# Side-chain replacements in a minibinder for a SnoaL-like protein

## The starting design

The target is a SnoaL-like domain-containing protein from Flavobacteriales, and the binder is a helical miniprotein of 91 residues.

Target sequence: MKNLVLYGALASAVLMACTSASDEAVPVTSPEDELVMTMTDWVQAYNDRDTATVGKAVVDSILVHAADGRHVWVTREGLNKFLIETPEFSWEPLSIEYAGTREGGREVIALQGQEKRKYPDGRVFDEILAEFFEWKDGRIVEVTQYSRKP

Starting binder: DEFDFELDLDDLDEEEQRRQFRELFERYVRAEARLLARNGGDPAATRAHFRDDPELSRRRLRAFRLLRQFRRRLGLDLAERRRQKDEILAR

Backbone model:
């Protein structure tokens, strides 16, 4: 004759262990660290074709200064379409770092690594990139891209 | 609990800091892997889980901050950490 009452009581007591004394008193540079983590998660979501996560972190239209010299407005809808329709792509980061602030409450993340793409028409892209993401109010508003061949 | 890290960095010499970093990083990687498994191996569902649980997200951010402080102090880059992560998950 076995009673499971003990298991139920143990399960309800677990939450009290989360009262760590070290977390509330820590001041410090949390906005930088939070944005670096957010950017890290965003790149992974991009690679996973997670349109909801990717789209939530961009404004309606972001201005992209492309490495080929073009200045392009990329809409949230256009970015979602890219993630859905592009046959193959990957963005592999080597470095993600906080790169300071700019006027208007913008914070900059420097993302370095390699992006590969294969487009529906068969064109390929394979570049070593340095990209500077400007964030404002928790969303990407502008990107400047530099590149070279691998 | 997931991402519940406590460590006082100021009392450790460099060799001990490297050892502590490796231990904490492994715990972080395995915590992420467990959450992914709880969400059916679906990365998007796992991200939604974090969005829906502010307490878990705060703990993850604290753990991320601690590991980033170690990483910067120790001079490690993301390629090295990705290799370490792959080794951890392969075991």
């Amino acid at each position: 004759m076995k009673n499971l009452v003990l298991y139920g009581a143990l399960a309800s007591a677990v939450l009290m262990a989360c009262t760590s004394a070290s977390d509330e008193a820590v001041p410090v540079t949390s906005p930088e660290d939070e944005l670096v983590m957010t950017m890290t998660d965003w790149v992974q979501a991009y690679n996973d074709r997670d349109t909801a996560t990717v789209g939530k972190a961009v404004v309606d239209s972001i201005l992209v200064h492309a490495a080929d010299g073009r200045h392009v407005w990329v809409t949230r809808e256009g970015l979602n379409k890219f993630l859905i329709e592009t046959p193959e792509f990957s963005w592999e980061p080597l470095s993600i770092e906080y790169a300071g602030t700019r006027e208007g409450g913008r914070e900059v993340i420097a993302l370095q690594g390699q992006e590969k793409r294969k487009y529906p028409d068969g064109r390929v892209f394979d570049e070593i990139l340095a990209e500077f993401f400007e964030w404002k109010d928790g969303r990407i508003v502008e990107v400047t891209q530099y590149s070279r061949k691998p | 609990d997931e991402f519940d890290f406590e460590l006082d960095l100021d009392d450790l010499d460099e060799e001990e800091q490297r050892r502590q970093f490796r231990e904490l990083f492994e715990r972080y990687v395995r915590a992420e892997a467990r959450l992914l498994a709880r969400n059916g191996g679906d990365p998007a569902a796992t991200r939604a889980h974090f969005r829906d649980d502010p307490e878990l997200s705060r703990r993850r951010l604290r753990a991320f901050r601690l590991l980033r402080q170690f990483r910067r102090r120790l001079g490690l880059d993301l390629a090295e950490r990705r290799r370490q992560k792959d080794e951890i998950l392969a075991r």

The binder meets a largely acidic surface. Its second helix places Arg47 against the target's Asp48 and Asp50. Its third helix lays Leu61 and Phe64 on a helical patch around the target's Met37, while Arg60, Arg68 and Arg72 pair with nearby carboxylates. From the fourth helix, Leu78 rests on a target strand, from Leu94 to Ile96.

All structures and effects on binding described here are computed, not measured. Each mutant is built from, and compared with, the working design, meaning the best one found up to that point.

## D1Y and E2D

Predicted affinity for the target improves after D1Y and E2D. Neither position, in the binder's N-terminal loop, touches the target steadily before or after. The pose shifts, however: binder Leu61 now reaches target Thr29, Phe64 reaches Thr40, and Arg65 forms a salt bridge with Asp33. These contacts may account for the gain, though neither replacement can be credited alone. The mutant becomes the working design.

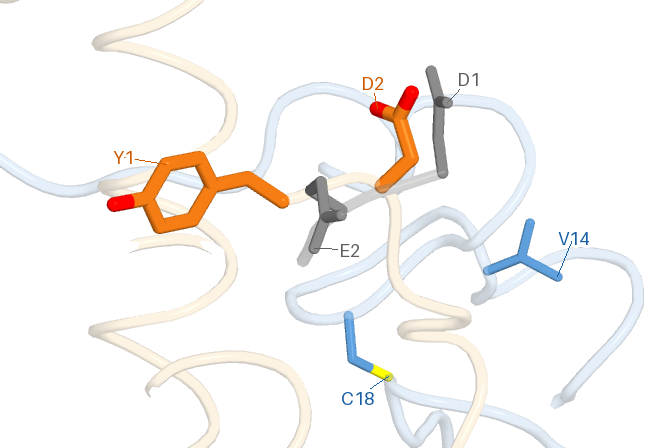
D1Y and E2D near target Val14 and Cys18, with old side chains in gray, new ones in orange and target residues in blue. In every panel, a dashed line is a polar contact in that particular model; the text counts only contacts that most of the models share.

## E15D, R47A and L78D

Consider E15D, R47A and L78D, which together greatly worsen predicted binding. The mutant has no reliable pose, so only its former contacts can guide us. Binder Glu15, in the first helix, has no steady partner. Alanine at 47, however, cannot keep the salt bridges to target Asp48 and Asp50, and aspartate at 78 puts a charge where leucine lay against the target strand. Either could be costly, and the mutant is dropped.

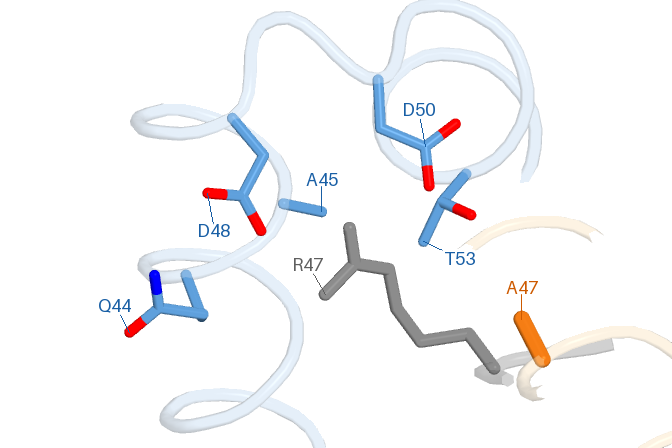
R47A laid onto the earlier pose, beside target Gln44, Ala45, Asp48, Asp50 and Thr53.

## L66K

On the modelled evidence, L66K is a loss for binding. The binder takes a different pose, although this third-helix position has no steady target contact as either leucine or lysine. The contacts do not explain the result, and the working design keeps Leu66.

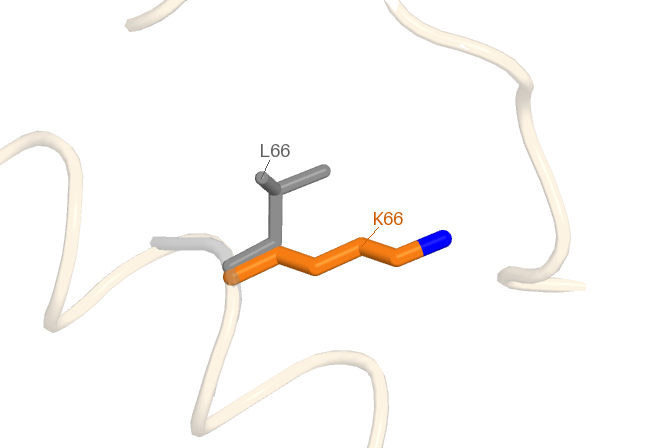
L66K, with the old binder laid onto the new pose and no target residue close enough to draw.

## D86R

After D86R, computed affinity rises. Neither side chain at this fourth-helix position contacts the target steadily, and the shifted pose even loses the contact between binder Phe64 and target Thr40. A more positive binder may suit an acidic target at long range, but that is only an inference. D86R joins the working design.

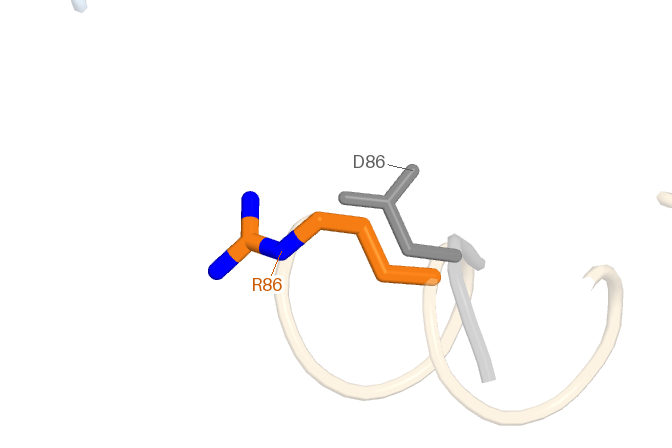
D86R, with no target residue near enough to be shown.

## R47S, R60K and R72N

Take R47S, R60K and R72N, a combination expected to weaken binding severely. No dependable pose emerges. In the working design, these arginines pair with the target's Asp48 and Asp50, with Asp41, and with Glu97, respectively. Serine and asparagine are short and neutral, while lysine keeps the charge but lacks arginine's broad hydrogen-bonding group. Disrupted charge pairing is a likely cause, and the replacements are discarded.

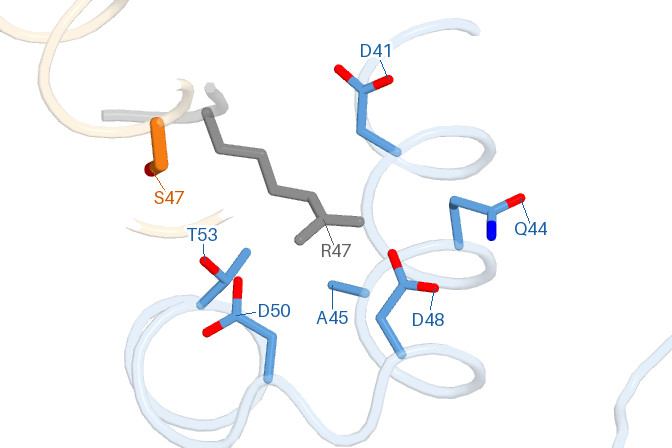
R47S superimposed on the earlier pose, with target Asp41, Gln44, Ala45, Asp48, Asp50 and Thr53.

## E6D

As modelled, E6D makes little difference to binding. It shortens a side chain in the binder's N-terminal loop while preserving the charge. The pose shifts, but neither residue has a steady target partner, which fits the neutral result. Glu6 stays.

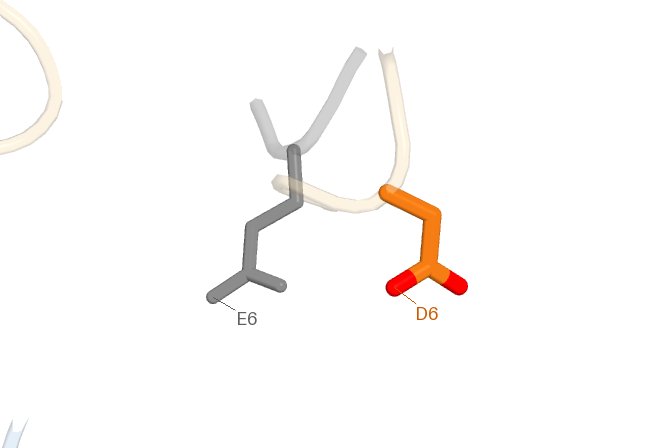
E6D, with no target residue within drawing range.

## A44R, R47M and L61K

Predicted affinity falls sharply after A44R, R47M and L61K. The complex can no longer be placed with confidence. Methionine can mimic the hydrocarbon stem of binder Arg47 but cannot form its salt bridges. An arginine at 44, where alanine only grazes target Asp50, evidently does not rescue this combination. Lysine at 61 also brings charge to a position that leans on target Glu34 and Met37. None of these is kept.

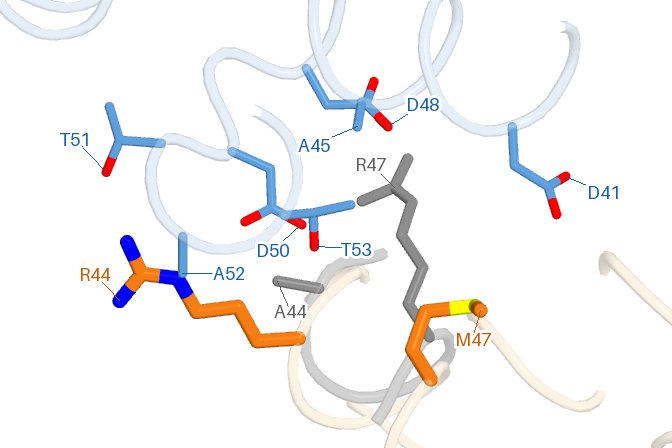
R47M and A44R on the earlier pose, near target residues including Asp48, Asp50 and Thr53.

## R65M and R82M

Consider R65M with R82M, a pair that makes modelled binding much worse. Its pose is uncertain. In the working design, binder Arg65 lies against target Asp33 and hydrogen-bonds to the backbone of Pro27. Arg82, on the fourth helix, rests on target Glu92 and Pro93 and bonds to the latter's backbone. Methionine offers length but no hydrogen-bond donor, suggesting that the polar tip matters at one or both sites. Both arginines remain.

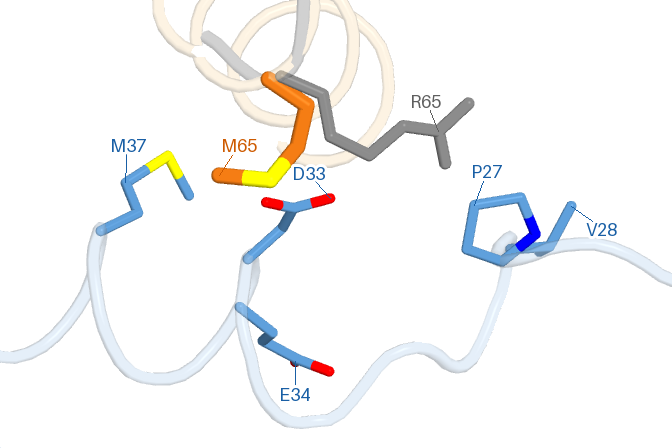
R65M overlaid on the earlier pose, among target Pro27, Val28, Asp33, Glu34 and Met37.

## R60I, F64W and R68Q

By prediction, R60I, F64W and R68Q amount to a heavy loss for binding. All lie on the binder's third helix, and the mutant finds no convincing pose. Isoleucine gives up the salt bridge to target Asp41, and glutamine those to Asp33 and Glu97. Tryptophan remains aromatic but may fit less well over target Val36 and Met37. These effects cannot be separated, and the working design stands.

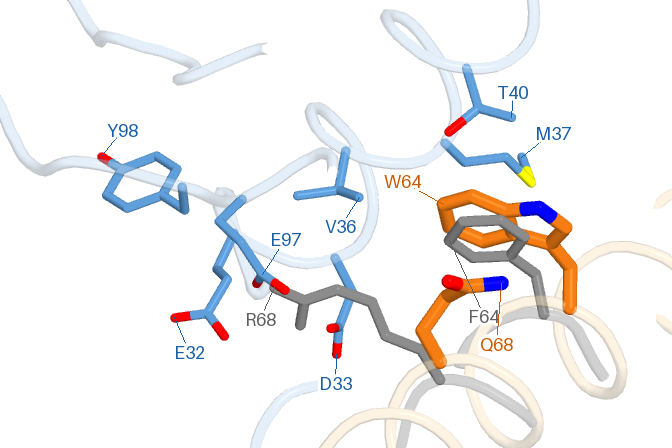
F64W and R68Q placed on the earlier pose, facing target residues including Asp33, Val36, Met37 and Glu97.

## R47H and R68H

Expected affinity drops steeply after R47H and R68H. No trustworthy pose remains. Each of these binder arginines spans neighboring target carboxylates: Asp48 and Asp50 for Arg47, Asp33 and Glu97 for Arg68. Histidine is shorter and mostly uncharged at neutral pH, so it probably lacks both the reach and the charge to do the same. The mutant is set aside.

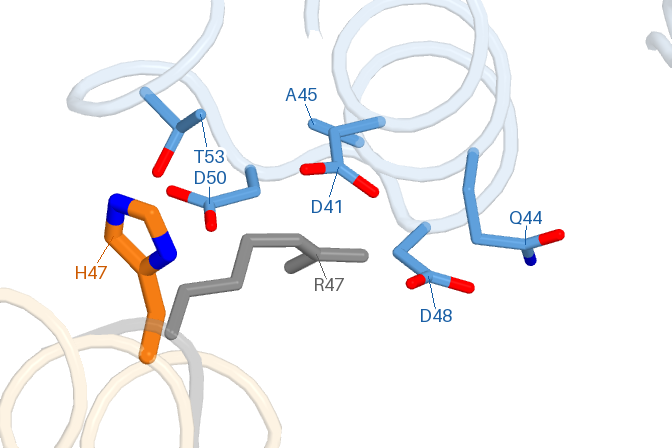
R47H on the earlier pose, next to target Asp41, Gln44, Ala45, Asp48, Asp50 and Thr53.

## A44H, A79D and R82Y

Take A44H, A79D and R82Y, which are predicted to impair binding badly. The resulting pose is unreliable. Binder Ala44 only brushes target Asp50, and Ala79 does the same at Pro93 and Leu94, so larger residues may crowd these spots. Asp79 also adds negative charge near an acidic surface, while tyrosine may not reproduce the bond from Arg82 to the target backbone. The working design is unchanged.

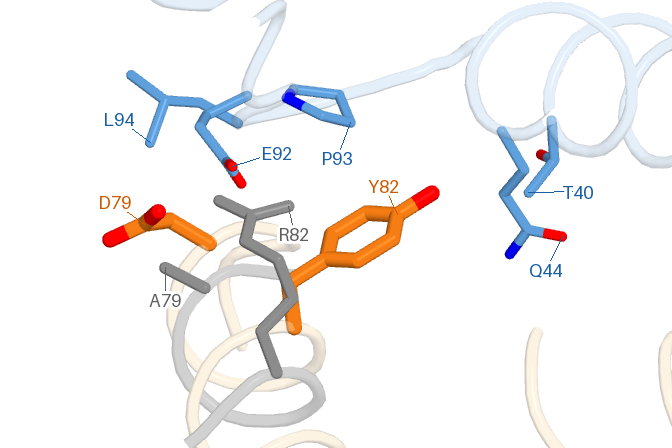
R82Y and A79D with target Thr40, Gln44, Glu92, Pro93 and Leu94.

## R60L, F64Q and L78T

In the calculations, R60L, F64Q and L78T are a major setback for binding. The mutant has no well-defined placement. Leucine at 60 might still touch target Met37 but cannot pair with Asp41. Glutamine at 64 and threonine at 78 offer less nonpolar surface to the target's helix and strand, respectively. Poorer packing and lost charge may both contribute, and nothing is carried forward.

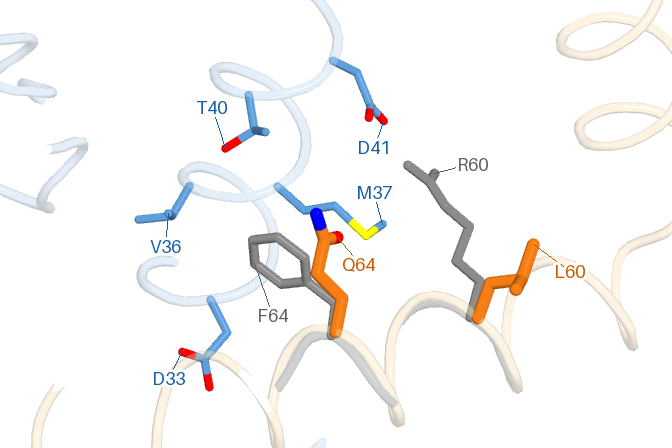
F64Q and R60L laid onto the earlier pose, opposite target Asp33, Val36, Met37, Thr40 and Asp41.

## P43A, R47K and R60K

Modelled affinity is far lower after P43A, R47K and R60K. Although the charges are conserved, no credible pose is found. Arginine's flat guanidinium group can engage carboxylates in ways that lysine's amine cannot, which may matter at target Asp41, Asp48 and Asp50. However, binder Pro43 also rests on Asp48 and may shape the second helix, so the lysines cannot be singled out. This mutant is not retained.

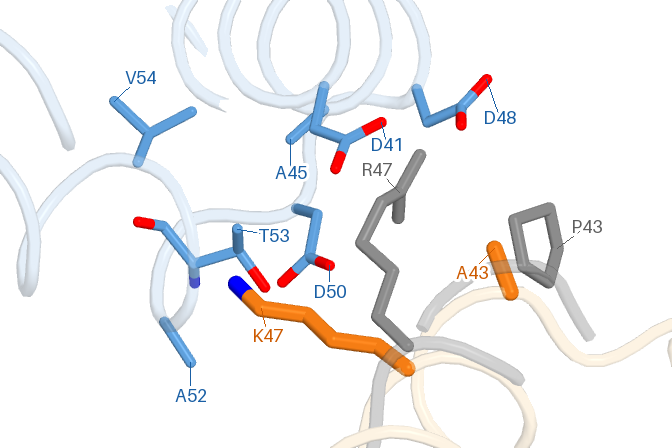
R47K and P43A superimposed on the earlier pose, near target residues including Asp48, Asp50 and Thr53.

## R72N, D77M and L78Q

Consider R72N, D77M and L78Q, which strongly reduce computed binding. The pose is again uncertain. Asparagine cannot replace the salt bridge from binder Arg72 to target Glu97. Asp77, in the loop before the fourth helix, only lightly touches target Leu94. Glutamine at 78, like aspartate and threonine before it, makes a packing position polar, a plausible contributor to the decline. The replacements are left behind.

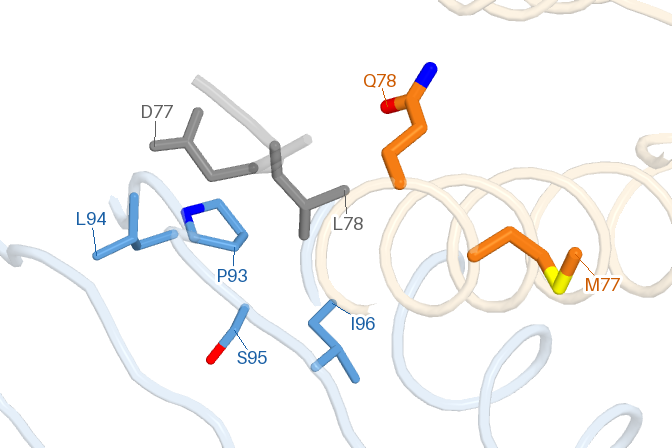
L78Q and D77M on the earlier pose, along target Pro93, Leu94, Ser95 and Ile96.

## Y1D, L66K and R81Q

Judged by prediction, Y1D, L66K and R81Q together are a gain for binding. None of these binder positions, including 81 on the fourth helix, contacts the target steadily before or after. The pose shifts so that binder Ala44 settles on target Asp50 and Arg47 packs against Asp48, which may explain the improvement.

L66K was unfavorable alone in an earlier background. Its effect may depend on context, or the accompanying replacements may outweigh it. This mutant becomes the working design.

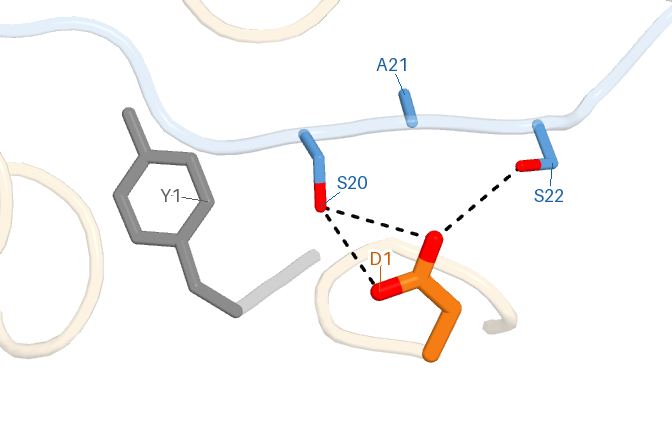
Y1D, with the old binder laid onto the new pose, near target Ser20, Ala21 and Ser22.

## The resulting design

The best design overall carries E2D, L66K, R81Q and D86R, with position 1 restored to aspartate.

Final binder: DDFDFELDLDDLDEEEQRRQFRELFERYVRAEARLLARNGGDPAATRAHFRDDPELSRRRLRAFRKLRQFRRRLGLDLAEQRRQKREILAR

Its interface is modelled with confidence, and its predicted binding is far better than that of the starting design. None of the retained replacements has a steady target contact, so their effects appear indirect. Relative to the start, binder Arg65 gains a salt bridge to target Asp33 and hydrogen bonds to the backbone of Pro27 and Val28. Arg82 engages target Glu92 and Pro93, and the backbone of Leu78 bonds to that of target Leu94.

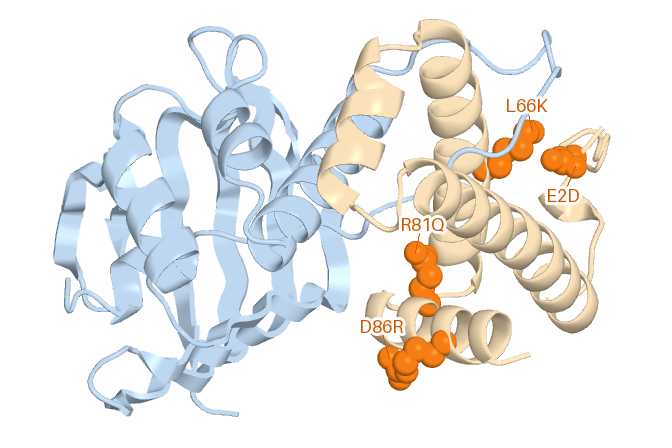
The final complex, with the target in pale blue, the binder in pale orange and side chains that differ from the start as orange spheres.

## What this target wants from a binder

The predictions favor long, positively charged side chains facing the target's carboxylates. Binder Arg47 serves Asp48 and Asp50, Arg60 serves Asp41, and Arg65, Arg68 and Arg72 cover Asp33 and Glu97. Arg82 pairs with Glu92 and, like Arg65, also reaches the target backbone.

Among these charges, the models favor nonpolar packing: binder Leu61 and Phe64 at the patch around target Met37, and Leu78 against the strand from Pro93 to Ile96. Pro43 and Ala44 fit compactly beside target Asp48 and Asp50.

The predictions argue against neutralizing the interface arginines, assuming that lysine or histidine can stand in for them, or making the packing positions polar. Because these positions were changed only in groups, the evidence supports the arrangement as a whole more firmly than any single residue. The computed gains come from keeping that arrangement and varying positions outside it, where each replacement still needs checking in context.